User: My target is a Roadblock/LAMTOR2 domain-containing protein from Myxococcia: MIEEIQIPLQKICGSVDGALAATVMGFDGLPVDAYTHHEPGGELDISSLIIEFSSLLGQVKASAQMFAAGGLEEFSVRSERLTTIIRPLGEEHFIALALLPAGNTGKGRYLLRIHAPELIRFLS

My starting nanobody is: QVQLVESGGGLVRTGGSLRLSCAASGSTSRISEWKWYRQAPGLQREWIATIPKYAPNRYASSVEGRFTGSRENEETVYLYLNNLEPEDTAVYYCEVFIGSQWKSYWGQGTQVTVSS

The predicted pose of the binder on its target:
């Protein structure tokens, strides 16, 4: 079986209560792949939001290094209708998991961490 | 570069069943999920099912328990429509997303009509 980026994206979303979507993207804002687990209603546009976060993440990485905090390992945003958990995948990419606010964020963080080595290998 | 063709629609009485097919051609090796949508006249297109390769199927609440998706092979999926009601009357579409292209492909649709 050829391993694809879709395998971990679908497994993560299928294992986390409240998961909406998982996206792999470059810090340059260029998307790589995504899986939408639950179609959000209304005007919520997860893909566009993750693109906007890619620019912000570049600034967060730079600030952490500028002030000797080291490399970015995790970034999360909790808002009224959405929680987004982001984990860098090497120097050039990240994975973002979008969840409902009541979603299982602890399991989400865990699964992003354990799947990261596999994703890094596919992105190399 | 992917073309999708839906088929299997038709006229059926309330309580009846149909099997819809979505056949893909072209560069199909990257397809890892299939989605079904429907659009009734005058309404917005409605998501009804997702058939992912590496996770369980998912369904909209309006069809859960009555509709079942399955994957025949790398190029074909089915949607089994059971216990049909007049409100299920719509054009049914399949869609695939190709991540390496960041692009969705859609079929032309197949008409399902449920008579009283």
């Amino acid at each position: 079986m050829i391993e694809e980026i879709q395998i971990p994206l679908q497994k993560i979303c299928g294992s986390v209560d409240g998961a909406l979507a998982a996206t792999v993207m470059g810090f340059d804002g260029l998307p790589v792949d995504a899986y939408t687990h639950h179609e959000p209603g209304g005007e919520l546009d997860i893909s566009s939001l993750i693109i906007e976060f890619s620019s912000l993440l570049g600034q967060v990485k730079a600030s952490a290094q500028m002030f000797a905090a080291g490399g970015l390992e995790e970034f999360s945003v909790r808002s009224e209708r959405l929680t987004t958990i982001i984990r860098p995948l090497g120097e050039e990419h990240f994975i973002a998991l979008a969840l409902l606010p009541a979603g299982n964020t602890g399991k989400g963080r865990y699964l992003l961490r354990i799947h990261a080595p596999e994703l890094i290998r596919f992105l190399s | 570069q992917v073309q999708l063709v839906e088929s299997g629609g038709g006229l059926v009485r309330t309580g009846g069943s149909l099997r819809l097919s979505c056949a893909a051609s072209g560069s199909t090796s990257r397809i890892s999920e299939w989605k079904w949508y429907r659009q009734a006249p005058g309404l917005q297109r409605e998501w009804i099912a997702t058939i992912p390769k590496y996770a369980p199927n998912r369904y909209a609440s309006s069809v859960e328990g009555r509709f079942t998706g399955s994957r025949e092979n790398e190029e074909t999926v089915y949607l089994y429509l059971n216990n049909l009601e007049p409100e299920d009357t719509a054009v049914y579409y399949c869609e695939v997303f190709i991540g390496s292209q960041w692009k969705s492909y859609w079929g032309q649709g197949t008409q399902v009509t449920v008579s009283s």

How does it sit?

Reply: The binder's CDR2 Y54 and CDR1 S32 rest on the target helix carrying Q6 and Q10. Its E33 and P52 lie against target strand residue Y35, and CDR3 W102 covers target P31, D33 and A34. Binder R58, K35 and Y37 reach the target's H37 to E39 loop. Numbering is sequential along each chain, not an antibody scheme. All structures and effects here are computed, not measured by experiment.

User: Is S29G/W102Q beneficial, detrimental or neutral?

Reply: Strongly detrimental in the prediction, with no reliable pose. S29 in CDR1 has no lasting target contact, whereas W102 covers target P31, D33 and A34. Losing that broad ring is a plausible cause, though the mutations aren't tested separately.

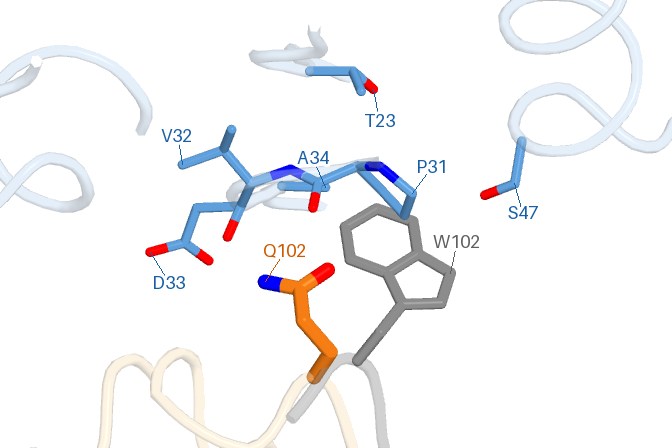
W102Q laid onto the parent's pose near target P31, D33 and A34, with the old side chain gray, the new one orange and target residues blue. In every panel, a dashed line is a polar contact in that particular model; the text goes by what most predictions agree on, which may be fewer bonds.

User: Would G99D make a stronger or weaker binder?

Reply: Much weaker, as predicted, and its placement is uncertain. G99 in CDR3 only grazes target V32 and D33. Aspartate may crowd that spot or repel D33.

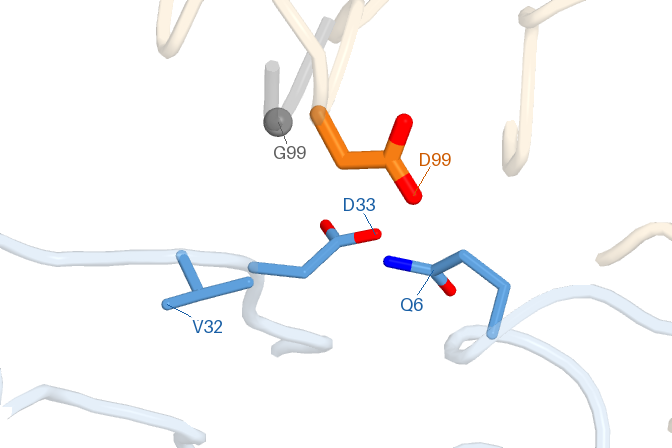
G99D laid onto the parent's pose beside target V32 and D33.

User: Should S32N be avoided?

Reply: Yes, predicted binding drops, and no dependable pose emerges. S32 sits against target Q6 and makes a backbone hydrogen bond to Q10. The larger amide may fit poorly so near the helix.

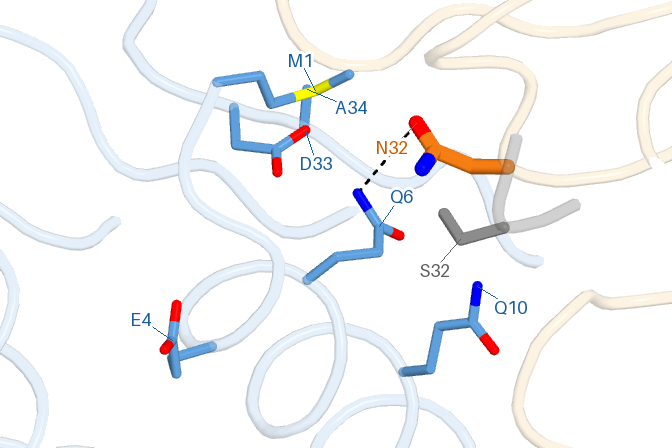
S32N with target residues including Q6 and Q10.

User: What does S32R do to the interaction?

Reply: It is predicted to loosen it greatly. The model can't place this variant confidently, so serine's contacts with target Q6 and Q10 have no clear replacement. Arginine is longer still than asparagine, again suggesting limited room.

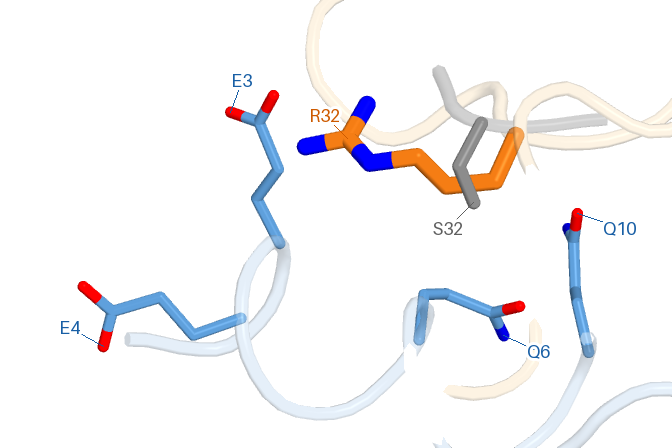
S32R with target E3, E4, Q6 and Q10.

User: How would you label T50E?

Reply: Beneficial in the prediction, so it enters the parent sequence. T50 in CDR2 hardly reaches target Y35. The longer glutamate hydrogen-bonds to target Y35, H37 and the H38 backbone, and rests against H37. The pose shifts: binder E33 and K35 gain hydrogen bonds to target T36, while K35, Y37 and W47 let go of target E39. The new polar network seems to outweigh that loss.

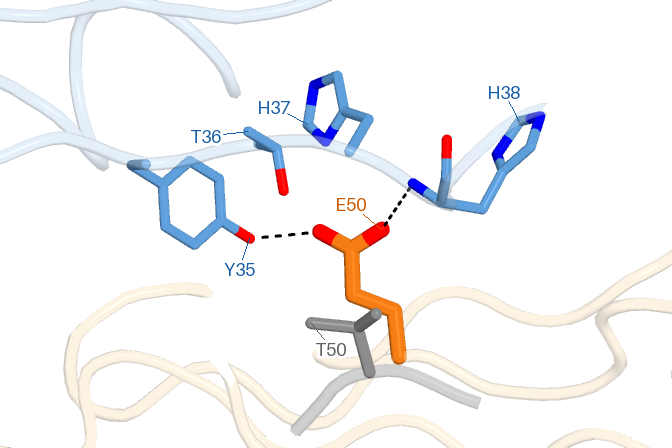
T50E with target Y35, T36, H37 and H38.

User: Stronger or weaker with Y54V?

Reply: Weaker, by prediction. Tyrosine spans target Q6, I7 and Q10. Valine keeps I7 and Q10, including the backbone hydrogen bond, but misses Q6. Binder S32 also leaves Q6, and R30 leaves target I2, so thinner coverage of the helix may be the cost. The parent keeps Y54.

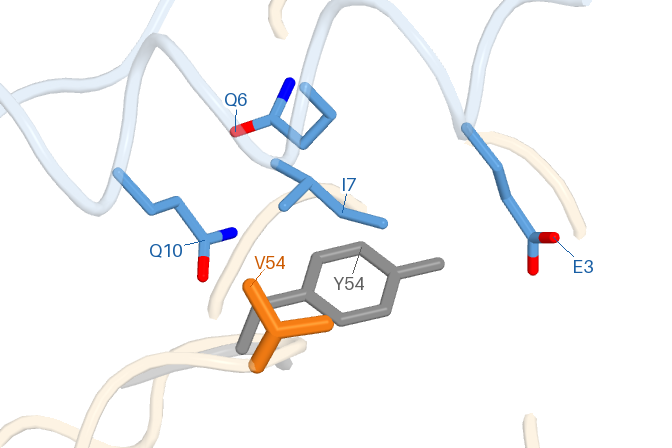
Y54V with target E3, Q6, I7 and Q10.

User: Is R58S one to avoid?

Reply: Not necessarily; it's predicted to be neutral. R58 in CDR2 lies against target H37 and hydrogen-bonds to it, while serine makes no lasting contact. That interaction appears dispensable here, but with nothing gained the parent stays.

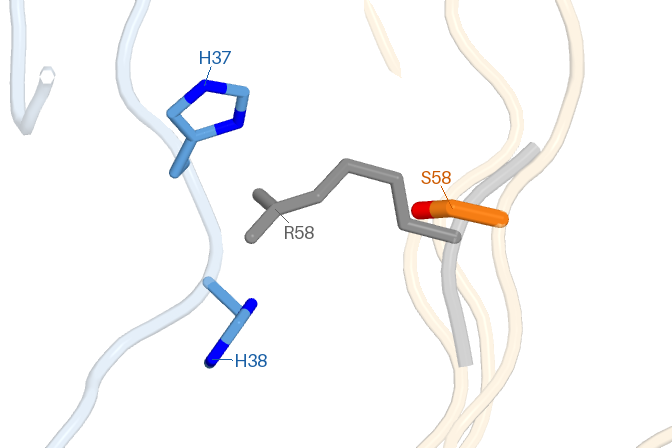
R58S with target H37 and H38.

User: What does F97P do?

Reply: Nothing notable; the modelled interaction holds, and the parent is unchanged. Proline gives up this CDR3 ring's contact with target A34 and T36, and binder E33 and K35 lose their hydrogen bonds to T36. New contacts may compensate: binder S32 and A55 with target Q10, and W102 with target P31.

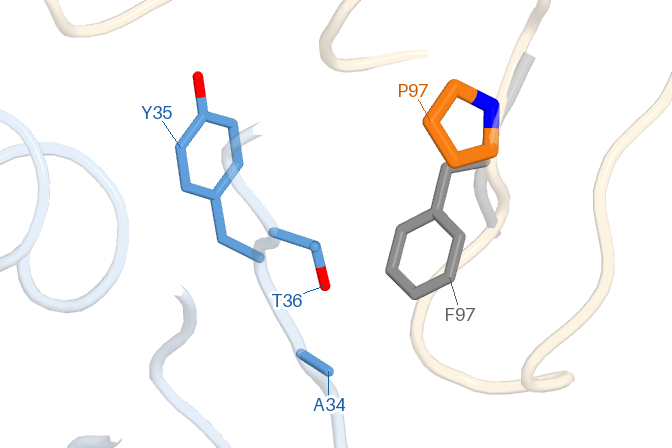
F97P with target A34, Y35 and T36.

User: Which label fits E95D/G99P?

Reply: Detrimental, with a large predicted drop and no trustworthy pose. Both sit in CDR3, where E95 has no stable target contact and G99 brushes target P31, D33 and A34. Proline restricts the backbone and lacks an amide hydrogen, which could disturb the loop, but E95D may contribute too.

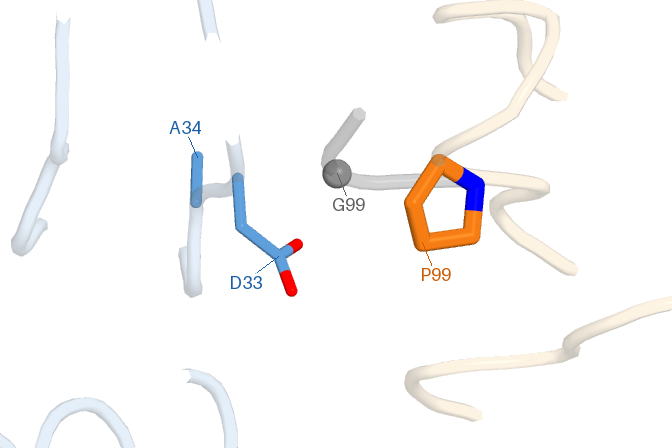
G99P with target D33 and A34.

User: Would you call S32T/E33Q stronger or weaker?

Reply: Stronger in the prediction, and both mutations join the parent sequence. T32, only a methyl group larger than serine, keeps the contacts with target Q6 and Q10 and adds a hydrogen bond to Q6. Q33 stays against target Y35 but lacks glutamate's hydrogen bonds to T36, and binder A55 loses its backbone bond to target Q10. Removing a negative charge may suit this acidic target, though neither mutation can be credited alone.

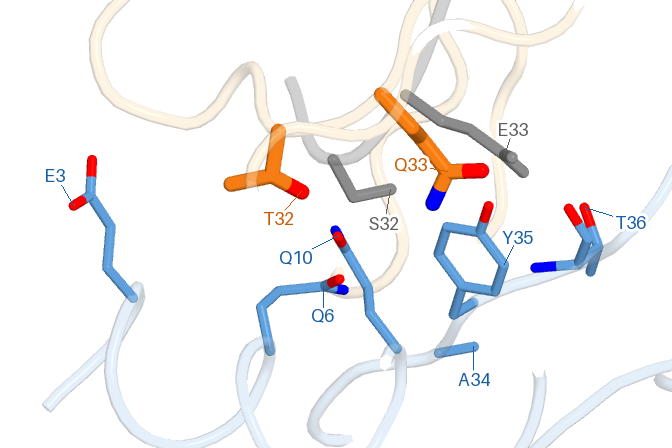
S32T/E33Q with target residues including Q6, Q10, Y35 and T36.

User: Should I avoid R30L/E50R?

Reply: Yes, predicted binding falls sharply, leaving no reliable pose. R30 in CDR1 only skims target V32, but E50 hydrogen-bonds to target Y35 and H37. Swapping that acceptor for a long, positive donor probably disrupts the network, although R30L could share the blame.

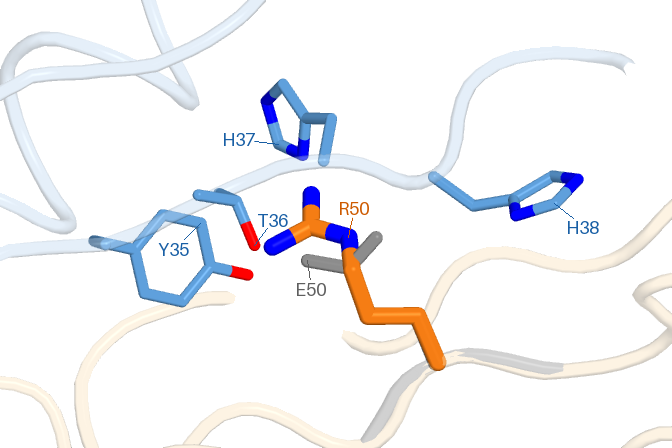
E50R laid onto the parent's pose near target Y35, T36, H37 and H38.

User: What happens to the interaction with F97M/G99Q?

Reply: It loosens greatly in the model, and the placement is doubtful. In the parent, F97 rests on target A34 and T36, and G99 lightly touches D33 and A34. Since proline is tolerated at 97 in an earlier parent, adding a side chain at 99 is the likelier problem, but that isn't isolated.

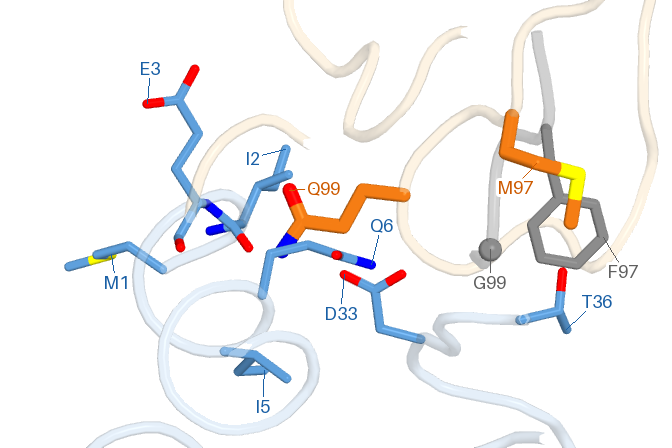
F97M/G99Q laid onto the parent's pose with target residues including Q6, D33 and T36.

User: What label does Y54V get on the current parent?

Reply: Beneficial this time, as predicted, and it is carried forward. Tyrosine's contacts with target Q6, I7 and Q10 give way to valine against E3 and I7. Binder T32 loses its hydrogen bonds to target Q6 and Q10, and W47 leaves target H38. In exchange, Q33 bonds to the side chain and backbone of target T36, and binder Y37 meets target E39. With S32T/E33Q present, the smaller residue may let the binder settle toward the strand.

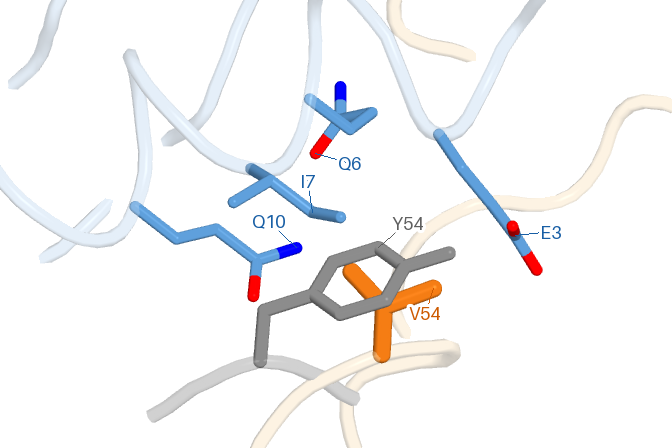
Y54V in the T32/Q33 background with target E3, Q6, I7 and Q10.

User: Does F97N give a stronger or weaker binder?

Reply: A far weaker one, by prediction. Asparagine loses the ring's contact with target A34 and T36, and the pose shifts. Binder Q33 and K35 lose hydrogen bonds to T36, while T32 and K53 gain backbone bonds to target Q10. F97P has similar losses at no cost, so the contacts don't fully explain this; the current parent may depend more on the strand.

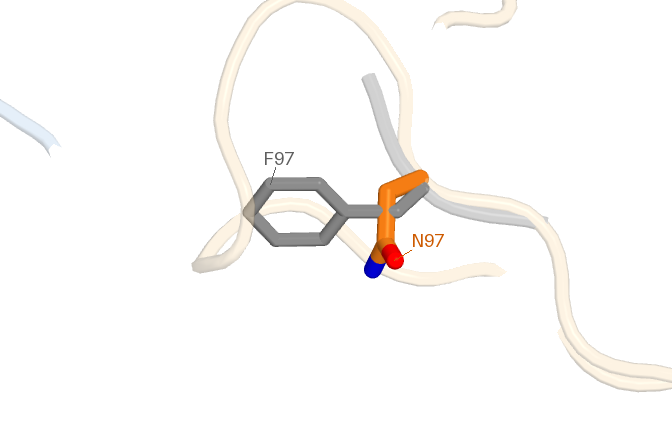
F97N, with the old binder laid onto the new pose and no target residue near enough to draw.

User: Should R58H be avoided?

Reply: Yes, binding is expected to drop. Arginine rests on target H37 and bonds to its backbone, whereas histidine just grazes Y35. Binder K35, W47 and W102 gain contacts, but Q33 loses a hydrogen bond to target T36, and Y37 its packing against target E39. Given the earlier neutral R58S, this rearrangement or the changed parent may matter more than arginine itself.

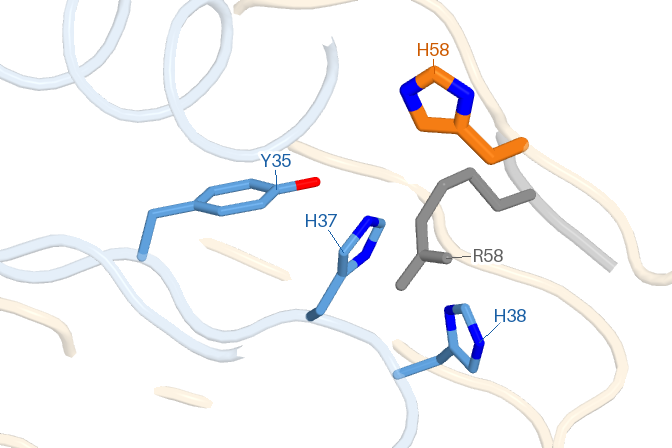
R58H with target Y35, H37 and H38.

User: What does E50T do to the interaction?

Reply: It is predicted to loosen it greatly. Threonine still touches target Y35 but loses glutamate's hydrogen bond to it. The pose shifts, and binder Q33 and K35 lose hydrogen bonds to target T36, with Q33 turning to target Q6 and A34. This mirrors T50E and suggests that glutamate holds its neighbours in register with the strand.

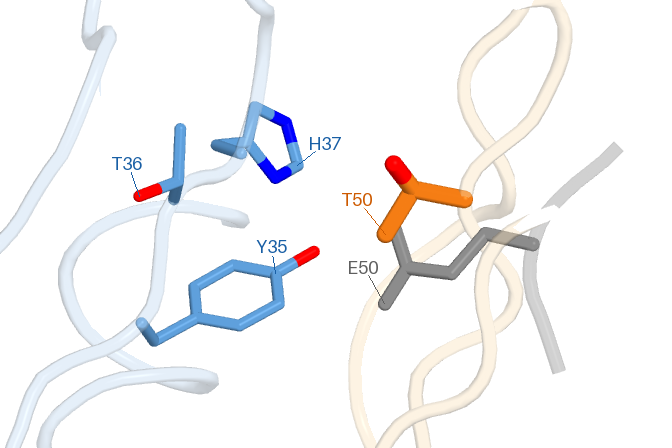
E50T with target Y35, T36 and H37.

User: And G99N: beneficial, detrimental or neutral?

Reply: Strongly detrimental in the model, with no credible pose. G99 now forms a backbone-to-backbone hydrogen bond with target A34. Even an uncharged side chain is poorly tolerated, which points to crowding or a need for glycine's flexibility.

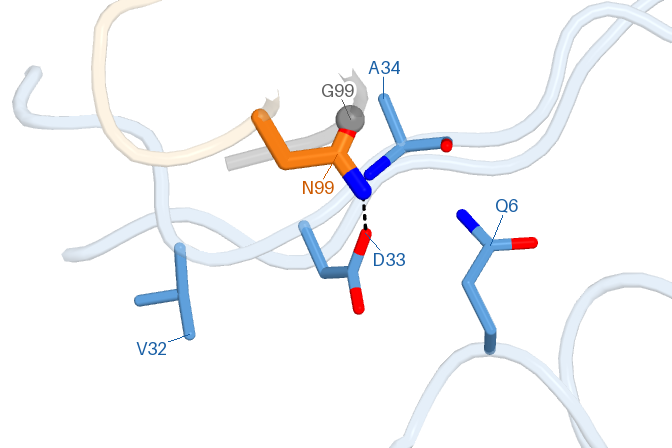
G99N with target Q6, V32, D33 and A34.

User: Which design is best overall?

Reply: The one carrying S32T/E33Q/T50E/Y54V, predicted to bind far better than the start, with a confidently modelled interface: QVQLVESGGGLVRTGGSLRLSCAASGSTSRITQWKWYRQAPGLQREWIAEIPKVAPNRYASSVEGRFTGSRENEETVYLYLNNLEPEDTAVYYCEVFIGSQWKSYWGQGTQVTVSS

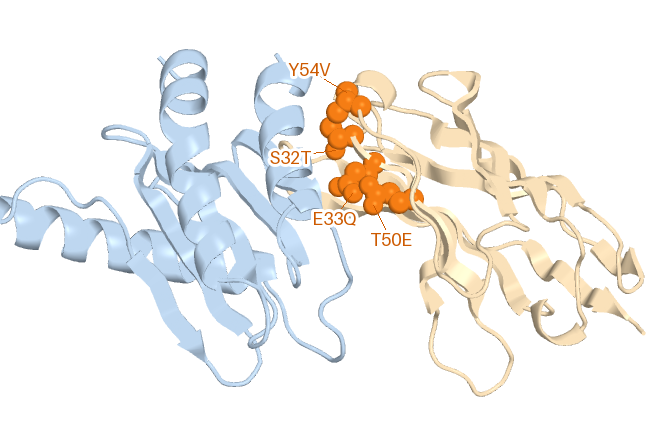
The final complex, with the target pale blue, the binder pale orange and side chains that differ from the start as orange spheres.

User: So what does this target want from a binder?

Reply: The predictions favor a close fit along the target's A34 to T36 strand. Binder E50 hydrogen-bonds to target Y35, while Q33 and K35 bond to T36. F97 supplies a nonpolar surface against target A34 and T36, and glycine at 99 lets the backbone pair with A34. W102 provides a large ring against target A21, T23, M25, A34, I46, S47 and I50, though it is never mutated alone.

At the target's first helix, they favor compact side chains: binder T32 against Q6 and V54 against E3 and I7, with valine helping only once S32T/E33Q is present. At the target loop, binder R58 meets H37, while framework Y37 and R45 hold E39 through a hydrogen bond and a salt bridge.

The predictions argue against replacing G99 or E50, against asparagine or arginine at 32, and, in the final design, against asparagine at 97 or histidine at 58. A mutation's effect can reverse as its neighbours change, so each is best judged on the current parent sequence.